Antibody changes against a Comamonas 4Fe-4S dicluster protein

Target, a 4Fe-4S dicluster domain-containing protein from Comamonas: MAAPRKALPEIDPQRCTGCGWCIAVCPPHVLSLQVQSATGFGSKRSTLHDVPGCTGCALCAVRCPFDAIEMVKIAKP

Starting Fv (heavy chain HC and light chain LC, each numbered sequentially): VH: QVQLVQSGGEVKKPGASVKVSCKASGYLSIKSYISWVRQAPGQGLEWMGWIRVSRGETKYAQKVQGRVSMTIDTHTSTANMELRSLRSDDTAVYYCAKYEKIYSPYDTYYQMVVWGQGTTVTVSS VL: DVVMTQSPLSLPVTLGQPASISCRSSQSVVDYYGDIYLSWFQQRPGQSPRRLIYKGSNRASGVPDRFSGSGSGTDFTLKISRVEAEDVGVYYCMQTLEEPWTFGGGTKVEIK

Folding the sequences together gives this model.
Amino acid sequence: MAAPRKALPEIDPQRCTGCGWCIAVCPPHVLSLQVQSATGFGSKRSTLHDVPGCTGCALCAVRCPFDAIEMVKIAKP
Amino acid sequence: QVQLVQSGGEVKKPGASVKVSCKASGYLSIKSYISWVRQAPGQGLEWMGWIRVSRGETKYAQKVQGRVSMTIDTHTSTANMELRSLRSDDTAVYYCAKYEKIYSPYDTYYQMVVWGQGTTVTVSS
Amino acid sequence: DVVMTQSPLSLPVTLGQPASISCRSSQSVVDYYGDIYLSWFQQRPGQSPRRLIYKGSNRASGVPDRFSGSGSGTDFTLKISRVEAEDVGVYYCMQTLEEPWTFGGGTKVEIK
Repeated sequence: MAAPRKALPEIDPQRCTGCGWCIAVCPPHVLSLQVQSATGFGSKRSTLHDVPGCTGCALCAVRCPFDAIEMVKIAKP
Repeated sequence: QVQLVQSGGEVKKPGASVKVSCKASGYLSIKSYISWVRQAPGQGLEWMGWIRVSRGETKYAQKVQGRVSMTIDTHTSTANMELRSLRSDDTAVYYCAKYEKIYSPYDTYYQMVVWGQGTTVTVSS
Repeated sequence: DVVMTQSPLSLPVTLGQPASISCRSSQSVVDYYGDIYLSWFQQRPGQSPRRLIYKGSNRASGVPDRFSGSGSGTDFTLKISRVEAEDVGVYYCMQTLEEPWTFGGGTKVEIK
């Protein structure tokens, strides 16, 4: 069994370009492009849509060409 | 390797404010923190707080809470620390230090630390 | 606050001889995941600190291999296998597990 996950990706919407690279590299497929506007129109940004599915592997943060993703440590209860 | 260059020393009167700048020689990643540490003459090191490059989140030591403000200008890669309502016991060398948390797909790496050269702040009447 | 206690406060050594510095924390500096938040810094006279060891035992880039760190939990040691003249200075341990981040009181290494 792999070690427990230690961190989750946090995406900076101002740095993210919506390029989709993080989605392509995410093995459990927990990231998606979602619009940032309530109207359903406008720029799409990477969003962690499946928090339980994330393994914390950091591939998204390592591979982001725009330095838009930081792994943030999960606070221990 | 990124270097941190700080602003020059200052002499201030009690009650004044001081702003110390800390310029990075290169890009500051969103994974970076800038920490501020001071050292009174002949004394050890005292942590004052950190600021995350990501969204400018800050955490201040309780001892300086309410008197300190830390900011980062990402366009110039410059962190600033302002200490207000100066007292004589704020006389110290003030250092900035850069931390990073680095995660890889297969390993977790912690924190690299680079220190600035220090800025002497003297508070006297 | 996590209190970091160093010993000795002053450490005179003969050139070429080993030196050992102890750092003890008031509570564990190892987190739930087993990661160690203990670093060692060297401050030469008149200079800013520089990092020697991180994660308890990992040598930072450019640090000579005569420096080594060991320990776990609350008890950590920095060793210099053969002290050189350039090793004169004050050595600090630091924990970054909990804010406020705290340093040990320092150990002054001098040549006798």

All structures and binding outcomes here are computed predictions, and none comes from an assay.

1. HC P105E is expected to weaken binding. HC Pro105, in CDR-H3, only grazes target Cys57 and Leu59, and the mutant cannot be placed reliably on the target. Glutamate may suit these nonpolar neighbors poorly, or the loop may need proline's rigidity. The starting sequence remains the working design.

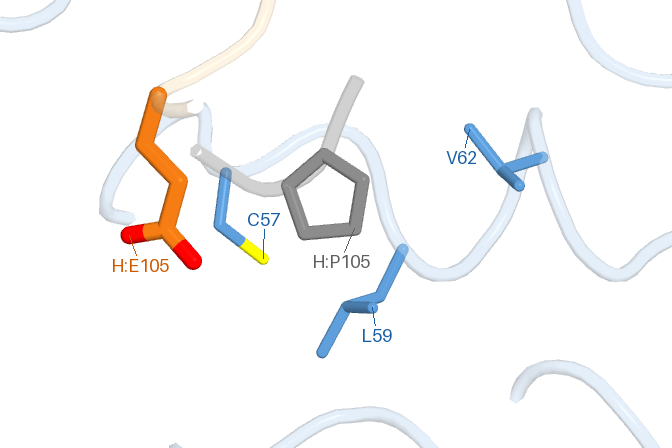
HC P105E laid onto the earlier design's pose near target Cys57, Leu59 and Val62, with the old side chain gray, the new one orange and target residues blue. Here and below, any dashes link polar atoms that lie close in one sampled model; only those that persist from model to model count as bonds in the text.

2. In the HC R52E mutant, predicted recognition of the target is poorer than in the working design. HC Arg52, in CDR-H2, forms salt bridges with target Glu10 and Glu70. The mutant has no dependable binding geometry, plausibly because it gives up those bridges and points a negative charge at an acidic patch. Arginine stays.

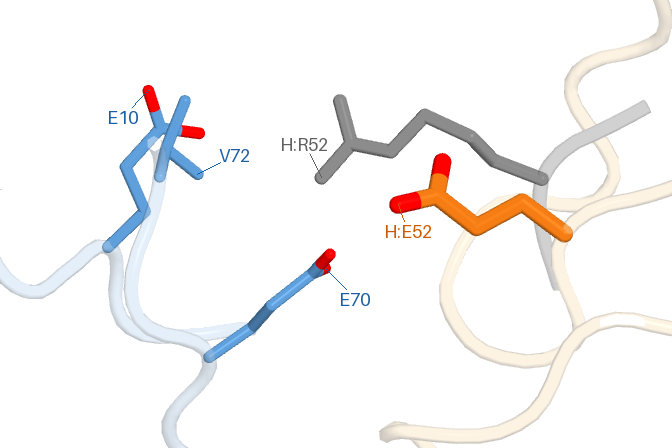
HC R52E with target Glu10, Glu70 and Val72.

3. The sequence containing HC I30R is predicted to bind more loosely. HC Ile30, in CDR-H1, rests against target Arg15 and the stretch from Asp67 to Glu70, and its backbone hydrogen-bonds to Asp67. With arginine, the docking is uncertain. Despite the nearby acids, this site probably prefers a compact hydrophobic group to a long cation beside Arg15. The change is dropped.

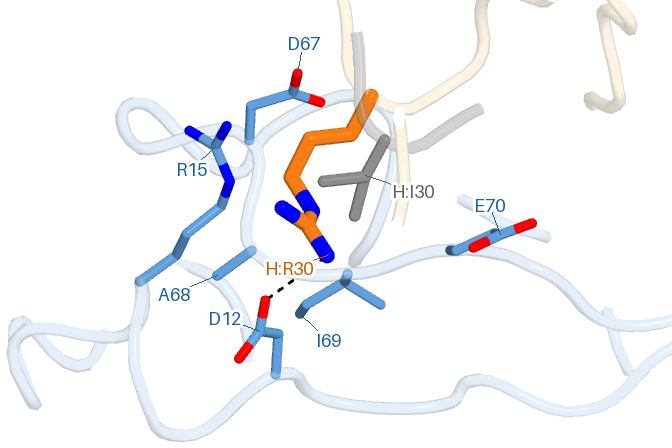
HC I30R with target Arg15 and Asp67 through Glu70.

4. Relative to the working design, HC K31F with HC R52Y seems, in the model, to disfavor complex formation. The aromatic rings cannot reproduce the salt bridges from HC Lys31 to target Asp67 or from HC Arg52 to Glu10 and Glu70, and no clear arrangement emerges. Losing Arg52 is a suspect, given mutant 2, but the effects cannot be separated. Neither change is kept.

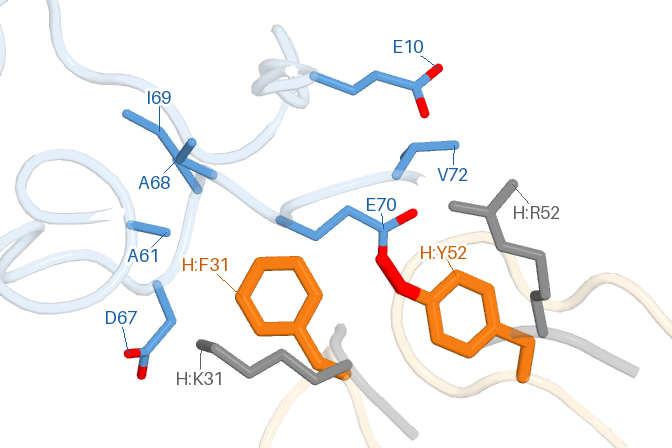
HC K31F and HC R52Y with target Glu10, Asp67 and Glu70.

5. HC Y103R is expected to reduce affinity. The ring of HC Tyr103, in CDR-H3, lies against target Ala7 and Met71, while the mutant's position on the target is unresolved. A flexible, charged side chain is probably a poor substitute on this nonpolar surface, especially with target Lys6 and Lys73 in the vicinity. Tyrosine stays.

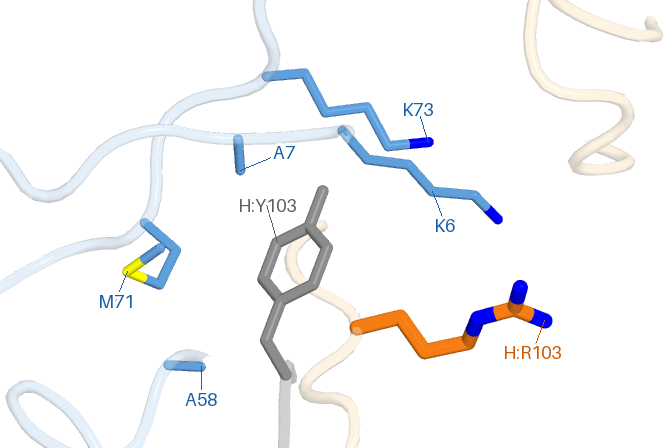
HC Y103R with target Lys6, Ala7, Met71 and Lys73.

6. In the HC T108I mutant, predicted recognition improves over the working design. HC Thr108, in CDR-H3, only brushes target Lys6, whereas isoleucine nestles against Met71 and Lys73. HC Lys101 also gains close contact and a salt bridge with Glu70, plus a hydrogen bond to the Met71 backbone, though HC Lys31 loses its bridge to Asp67. The larger nonpolar group seems to seat the loop better on this target strand. This mutant becomes the working design.

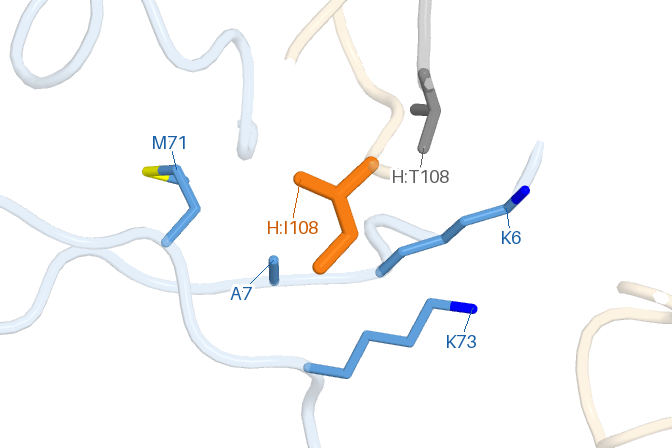
HC T108I with target Lys6, Ala7, Met71 and Lys73.

7. The sequence containing HC I30F and LC Y32K is predicted to bind much more loosely, and its placement is unreliable. Phenylalanine may be too bulky for the niche that HC Ile30 fills between target Arg15 and Asp67 through Glu70. In CDR-L1, lysine replaces a ring lying against target Lys76 and could repel that residue. Either change might be responsible, and both are dropped.

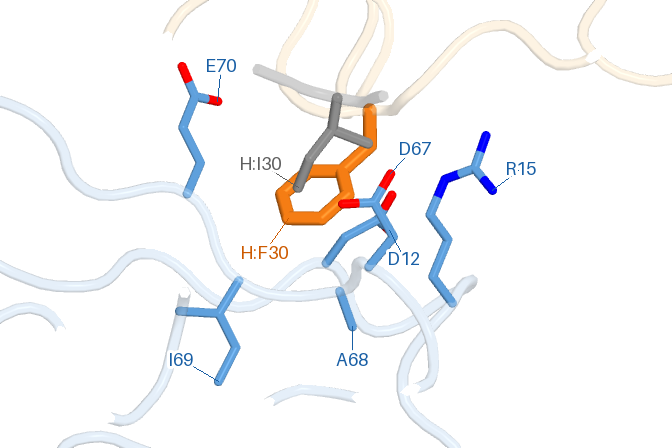
HC I30F with target Arg15 and Asp67 through Glu70.

8. Compared with the working design, HC Y27P with HC Y103M is modelled to disfavor complex formation. HC Tyr27, in CDR-H1, hydrogen-bonds to target Arg15 and Asp67. HC Tyr103 now contacts Ala58, Ala61, Val62, Glu70 and Met71 and hydrogen-bonds to the Met71 backbone. The mutant yields no trustworthy complex. Both replacements remove a ring and a hydroxyl, and proline may also distort its loop, so the cause is ambiguous. Neither is kept.

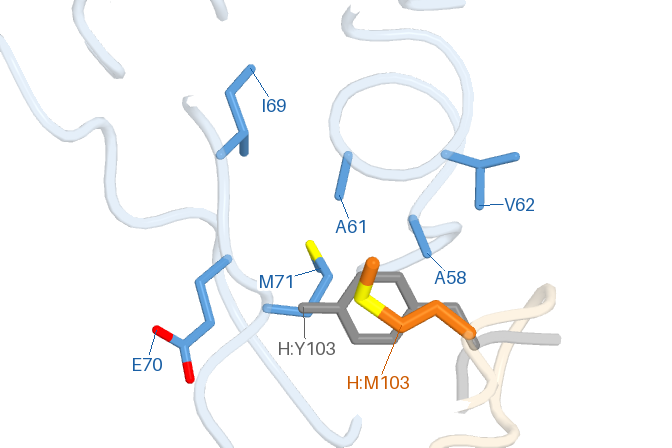
HC Y103M with target Ala58, Ala61, Val62 and Met71.

9. HC Y103W with HC S104H is expected to weaken binding. HC Tyr103 fits between the target's Ala61–Val62 helix and Met71, while HC Ser104 lightly meets Cys57 and Ala58. Enlarging both neighbors may crowd this part of CDR-H3, although the mutant's docking is too uncertain to show it. The working design stands.

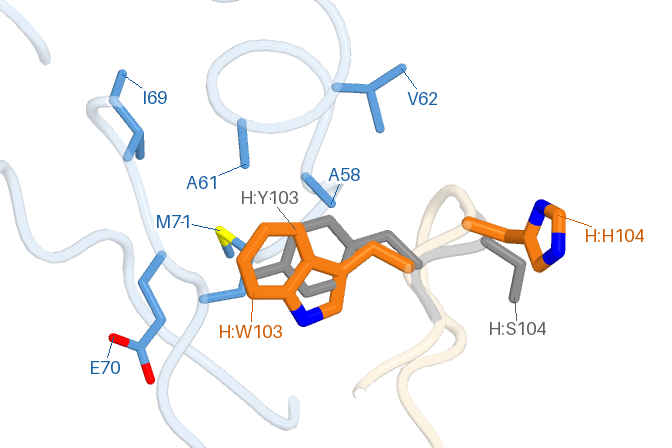
HC Y103W and HC S104H with target Ala58, Ala61, Val62 and Met71.

10. In the HC Y27R mutant, predicted recognition is about equal to that of the working design. Tyrosine's hydrogen bonds to target Arg15 and Asp67 give way to a positive charge close to Arg15, and LC Tyr33 loses contact with Lys76. These apparent costs do not explain the even outcome, which suggests some tolerance at HC position 27. The change is not adopted.

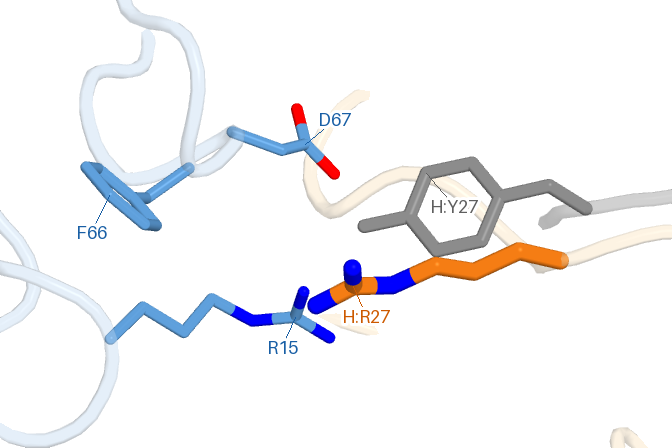
HC Y27R with target Arg15, Phe66 and Asp67.

11. The sequence containing HC R55H and HC D107W is predicted to bind far less tightly, with no settled orientation. HC Arg55, in CDR-H2, only skims target Ile11, Asp12 and Pro13, while HC Asp107, in CDR-H3, forms a salt bridge with Lys6. Trading that bridge for a bulky ring is a plausible cost, but so is weakening the positive charge near Asp12. Both changes are dropped.

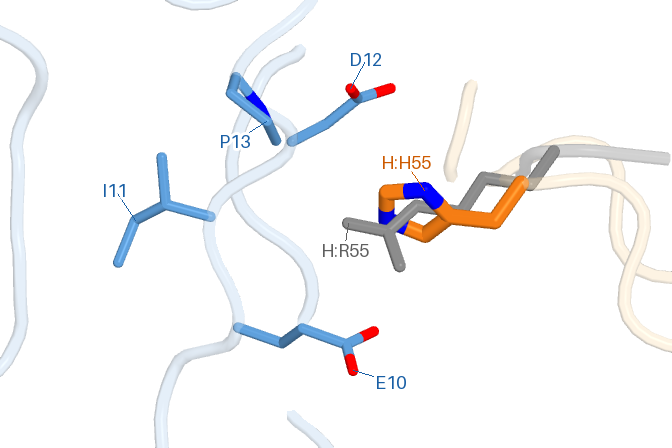
HC R55H with target Glu10, Ile11, Asp12 and Pro13.

12. Relative to the working design, HC Y103F is computed to disfavor complex formation. Phenylalanine still touches target Val62 and Met71, but loses Ala58, Ala61, Glu70 and the hydrogen bond to the Met71 backbone. HC Ile30 also loses Glu70, while HC Lys31 regains its bridge to Asp67. Since only a hydroxyl is removed, that group probably helps hold the ring in place. Tyrosine stays, having outperformed every replacement so far.

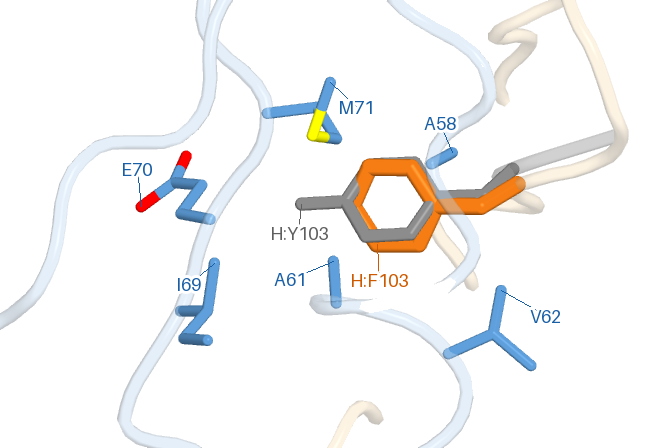
HC Y103F with target Ala58, Ala61, Val62 and Met71.

13. HC K31R with LC Y33W is expected to improve binding. LC Tyr33, in CDR-L1, contacts target Lys6 and Lys76. Tryptophan gives up Lys76 but spreads across Pro4, Arg5, Lys6, Lys73 and Pro77, keeping the hydrogen bond to the Ile74 backbone. LC Tyr32 gains Pro77, while HC Ser29 loses a hydrogen bond to Asp67. HC Arg31 merely grazes Glu70, where lysine had no lasting contact. A broad ring should suit prolines and long basic side chains, but neither change is tested alone. Both enter the working design.

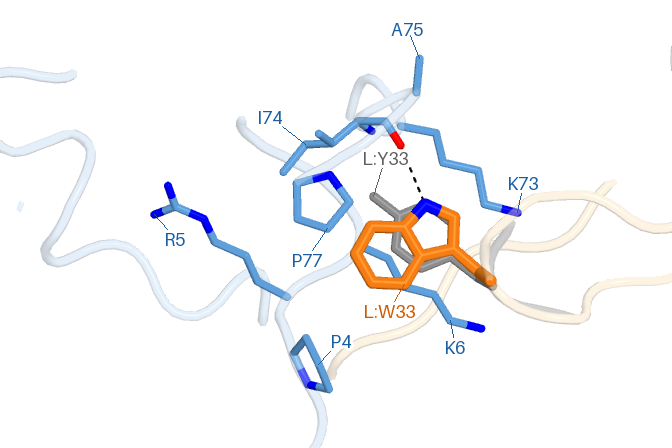
LC Y33W with target Pro4, Arg5, Lys6, Lys73, Ile74 and Pro77.

14. In the LC D35P mutant, predicted recognition is far poorer than in the working design. LC Asp35 bridges target Lys6 and Lys73, which lie near opposite ends of the target sequence. Proline cannot pair with either and may also bend CDR-L1 out of shape. No reliable complex is obtained, and aspartate stays.

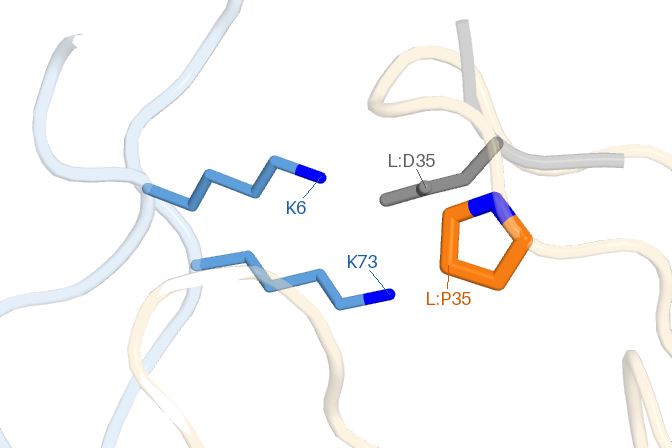
LC D35P with target Lys6 and Lys73.

15. The sequence containing HC S29R and HC Y33V is predicted to bind more tightly. In CDR-H1, position 29 only brushes target Asp67 before and after, and position 33 has no persistent contact either way. Elsewhere, HC Arg55 gains a hydrogen bond to the Ile11 backbone and HC Ile108 renews its contact with Met71. The changed residues' own contacts do not explain the gain, which may come from a shift in the loops. Both changes are carried forward.

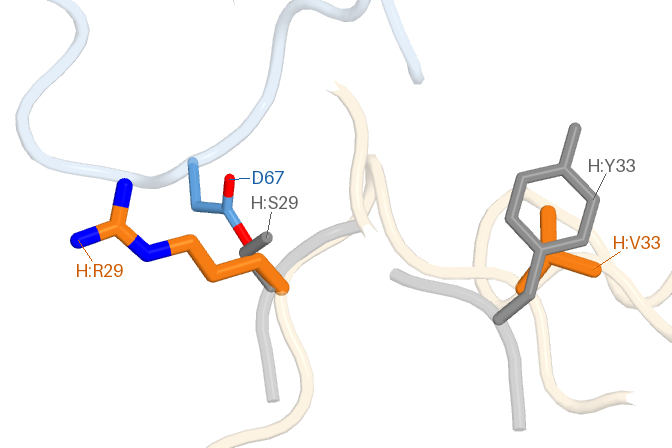
HC S29R and HC Y33V with target Asp67.

16. Compared with the working design, HC Y27E with HC I30K is modelled to strongly disfavor complex formation. Glutamate loses tyrosine's contacts with target Arg15 and Asp67. Lysine gains a salt bridge to Asp12 and keeps the backbone hydrogen bond to Asp67, but puts its charge near Arg15 and loses Ala68, Ile69 and Glu70. HC Ser54 also loses a hydrogen bond to Glu70, and HC Ile108 leaves Met71. The new bridge apparently cannot repay these losses, echoing mutant 3, though either change may contribute. Both are dropped.

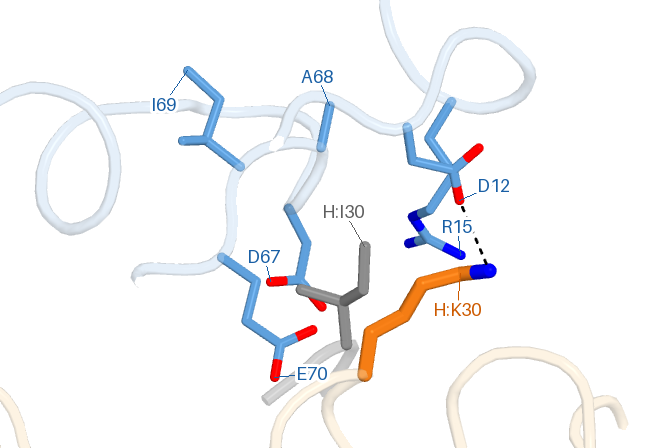
HC I30K with target Asp12, Arg15 and Asp67 through Glu70.

17. HC Q111G is expected to strengthen binding. Neither residue at this CDR-H3 position makes lasting contact with the target. HC Asp107 switches its salt bridge from target Lys6 to Lys73, while HC Ser54 loses its hydrogen bond to Glu70 and HC Lys101 sits less closely against that residue. These contacts do not account for the gain, though glycine may let the loop settle more comfortably. This mutant becomes the working design.

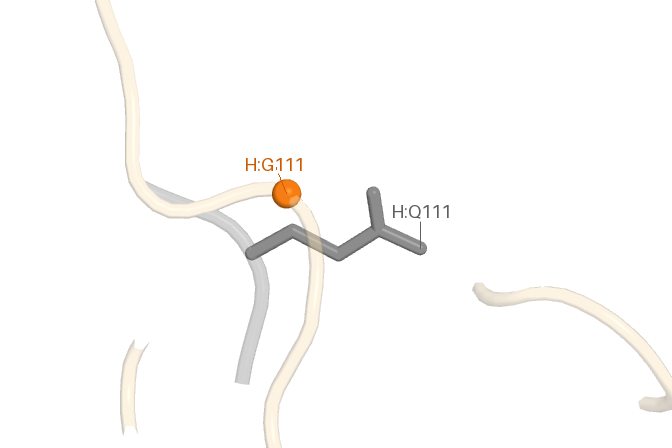
HC Q111G, with no target residue close enough to be drawn.

18. In the HC V53Y mutant, predicted recognition is poorer than in the working design. Valine and tyrosine alike only graze target Arg15 from CDR-H2. HC Tyr103 gains contact with Val62, and HC Asp107 swings back from Lys73 to Lys6. That reverses the switch in mutant 17, but the contacts establish no clear cause. Valine stays.

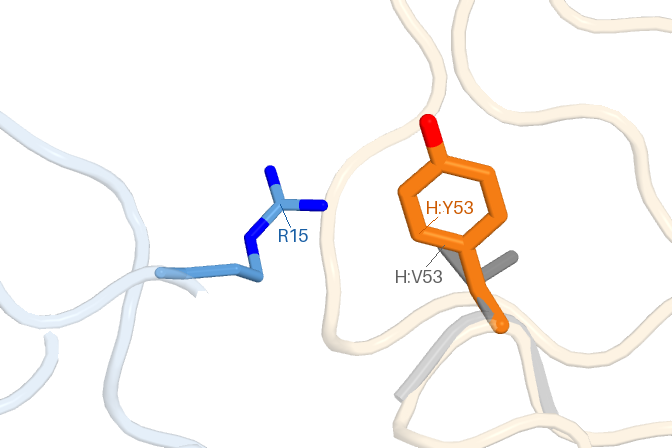
HC V53Y with target Arg15.

The best design overall is mutant 17, carrying HC S29R, K31R, Y33V, T108I and Q111G with LC Y33W. It is predicted to bind far better than the start, and its modelled interface is moderately confident.

Final sequence: VH: QVQLVQSGGEVKKPGASVKVSCKASGYLRIRSVISWVRQAPGQGLEWMGWIRVSRGETKYAQKVQGRVSMTIDTHTSTANMELRSLRSDDTAVYYCAKYEKIYSPYDIYYGMVVWGQGTTVTVSS VL: DVVMTQSPLSLPVTLGQPASISCRSSQSVVDYWGDIYLSWFQQRPGQSPRRLIYKGSNRASGVPDRFSGSGSGTDFTLKISRVEAEDVGVYYCMQTLEEPWTFGGGTKVEIK

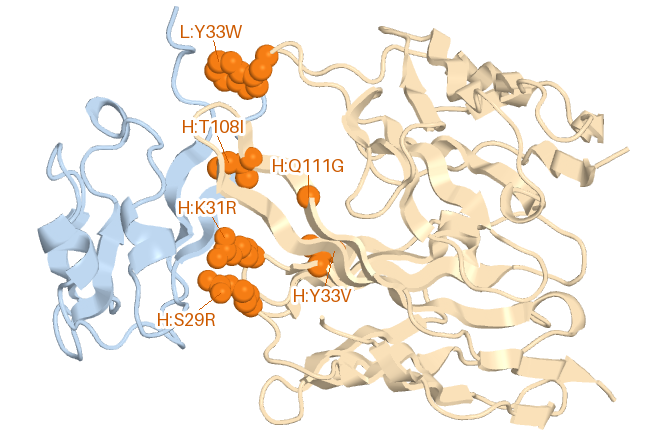
The whole final complex, with the target pale blue, the binder pale orange and side chains that differ from the start as orange spheres.

The predictions favor a binder that matches the target's charged patches and covers the nonpolar surface between them. Acidic Glu10 and Glu70 call for basic partners, supplied by HC Arg52, Arg55 and Lys101. Basic Lys6 and Lys73 call for acids, supplied by LC Asp31, LC Asp35 and HC Asp107, with LC Tyr37 adding a hydrogen bond to Lys73.

Around target Met71, the models favor isoleucine at HC 108 and tyrosine, hydroxyl included, at HC 103. Beside Arg15 and Asp67 they favor a compact hydrophobic residue at HC 30, while neighboring HC Tyr27 is more replaceable. The target's proline-containing ends are well covered by LC Tyr32 and Trp33, although tryptophan's benefit is seen only alongside another change.

The predictions argue against removing the charge at HC 52 or LC 35, putting long cations or bulky rings at HC 30, replacing HC Tyr103, or introducing glutamate at HC 105 or tyrosine at HC 53. They also favor glycine at HC 111, off the contact surface, which suggests that loop shape matters alongside direct contacts.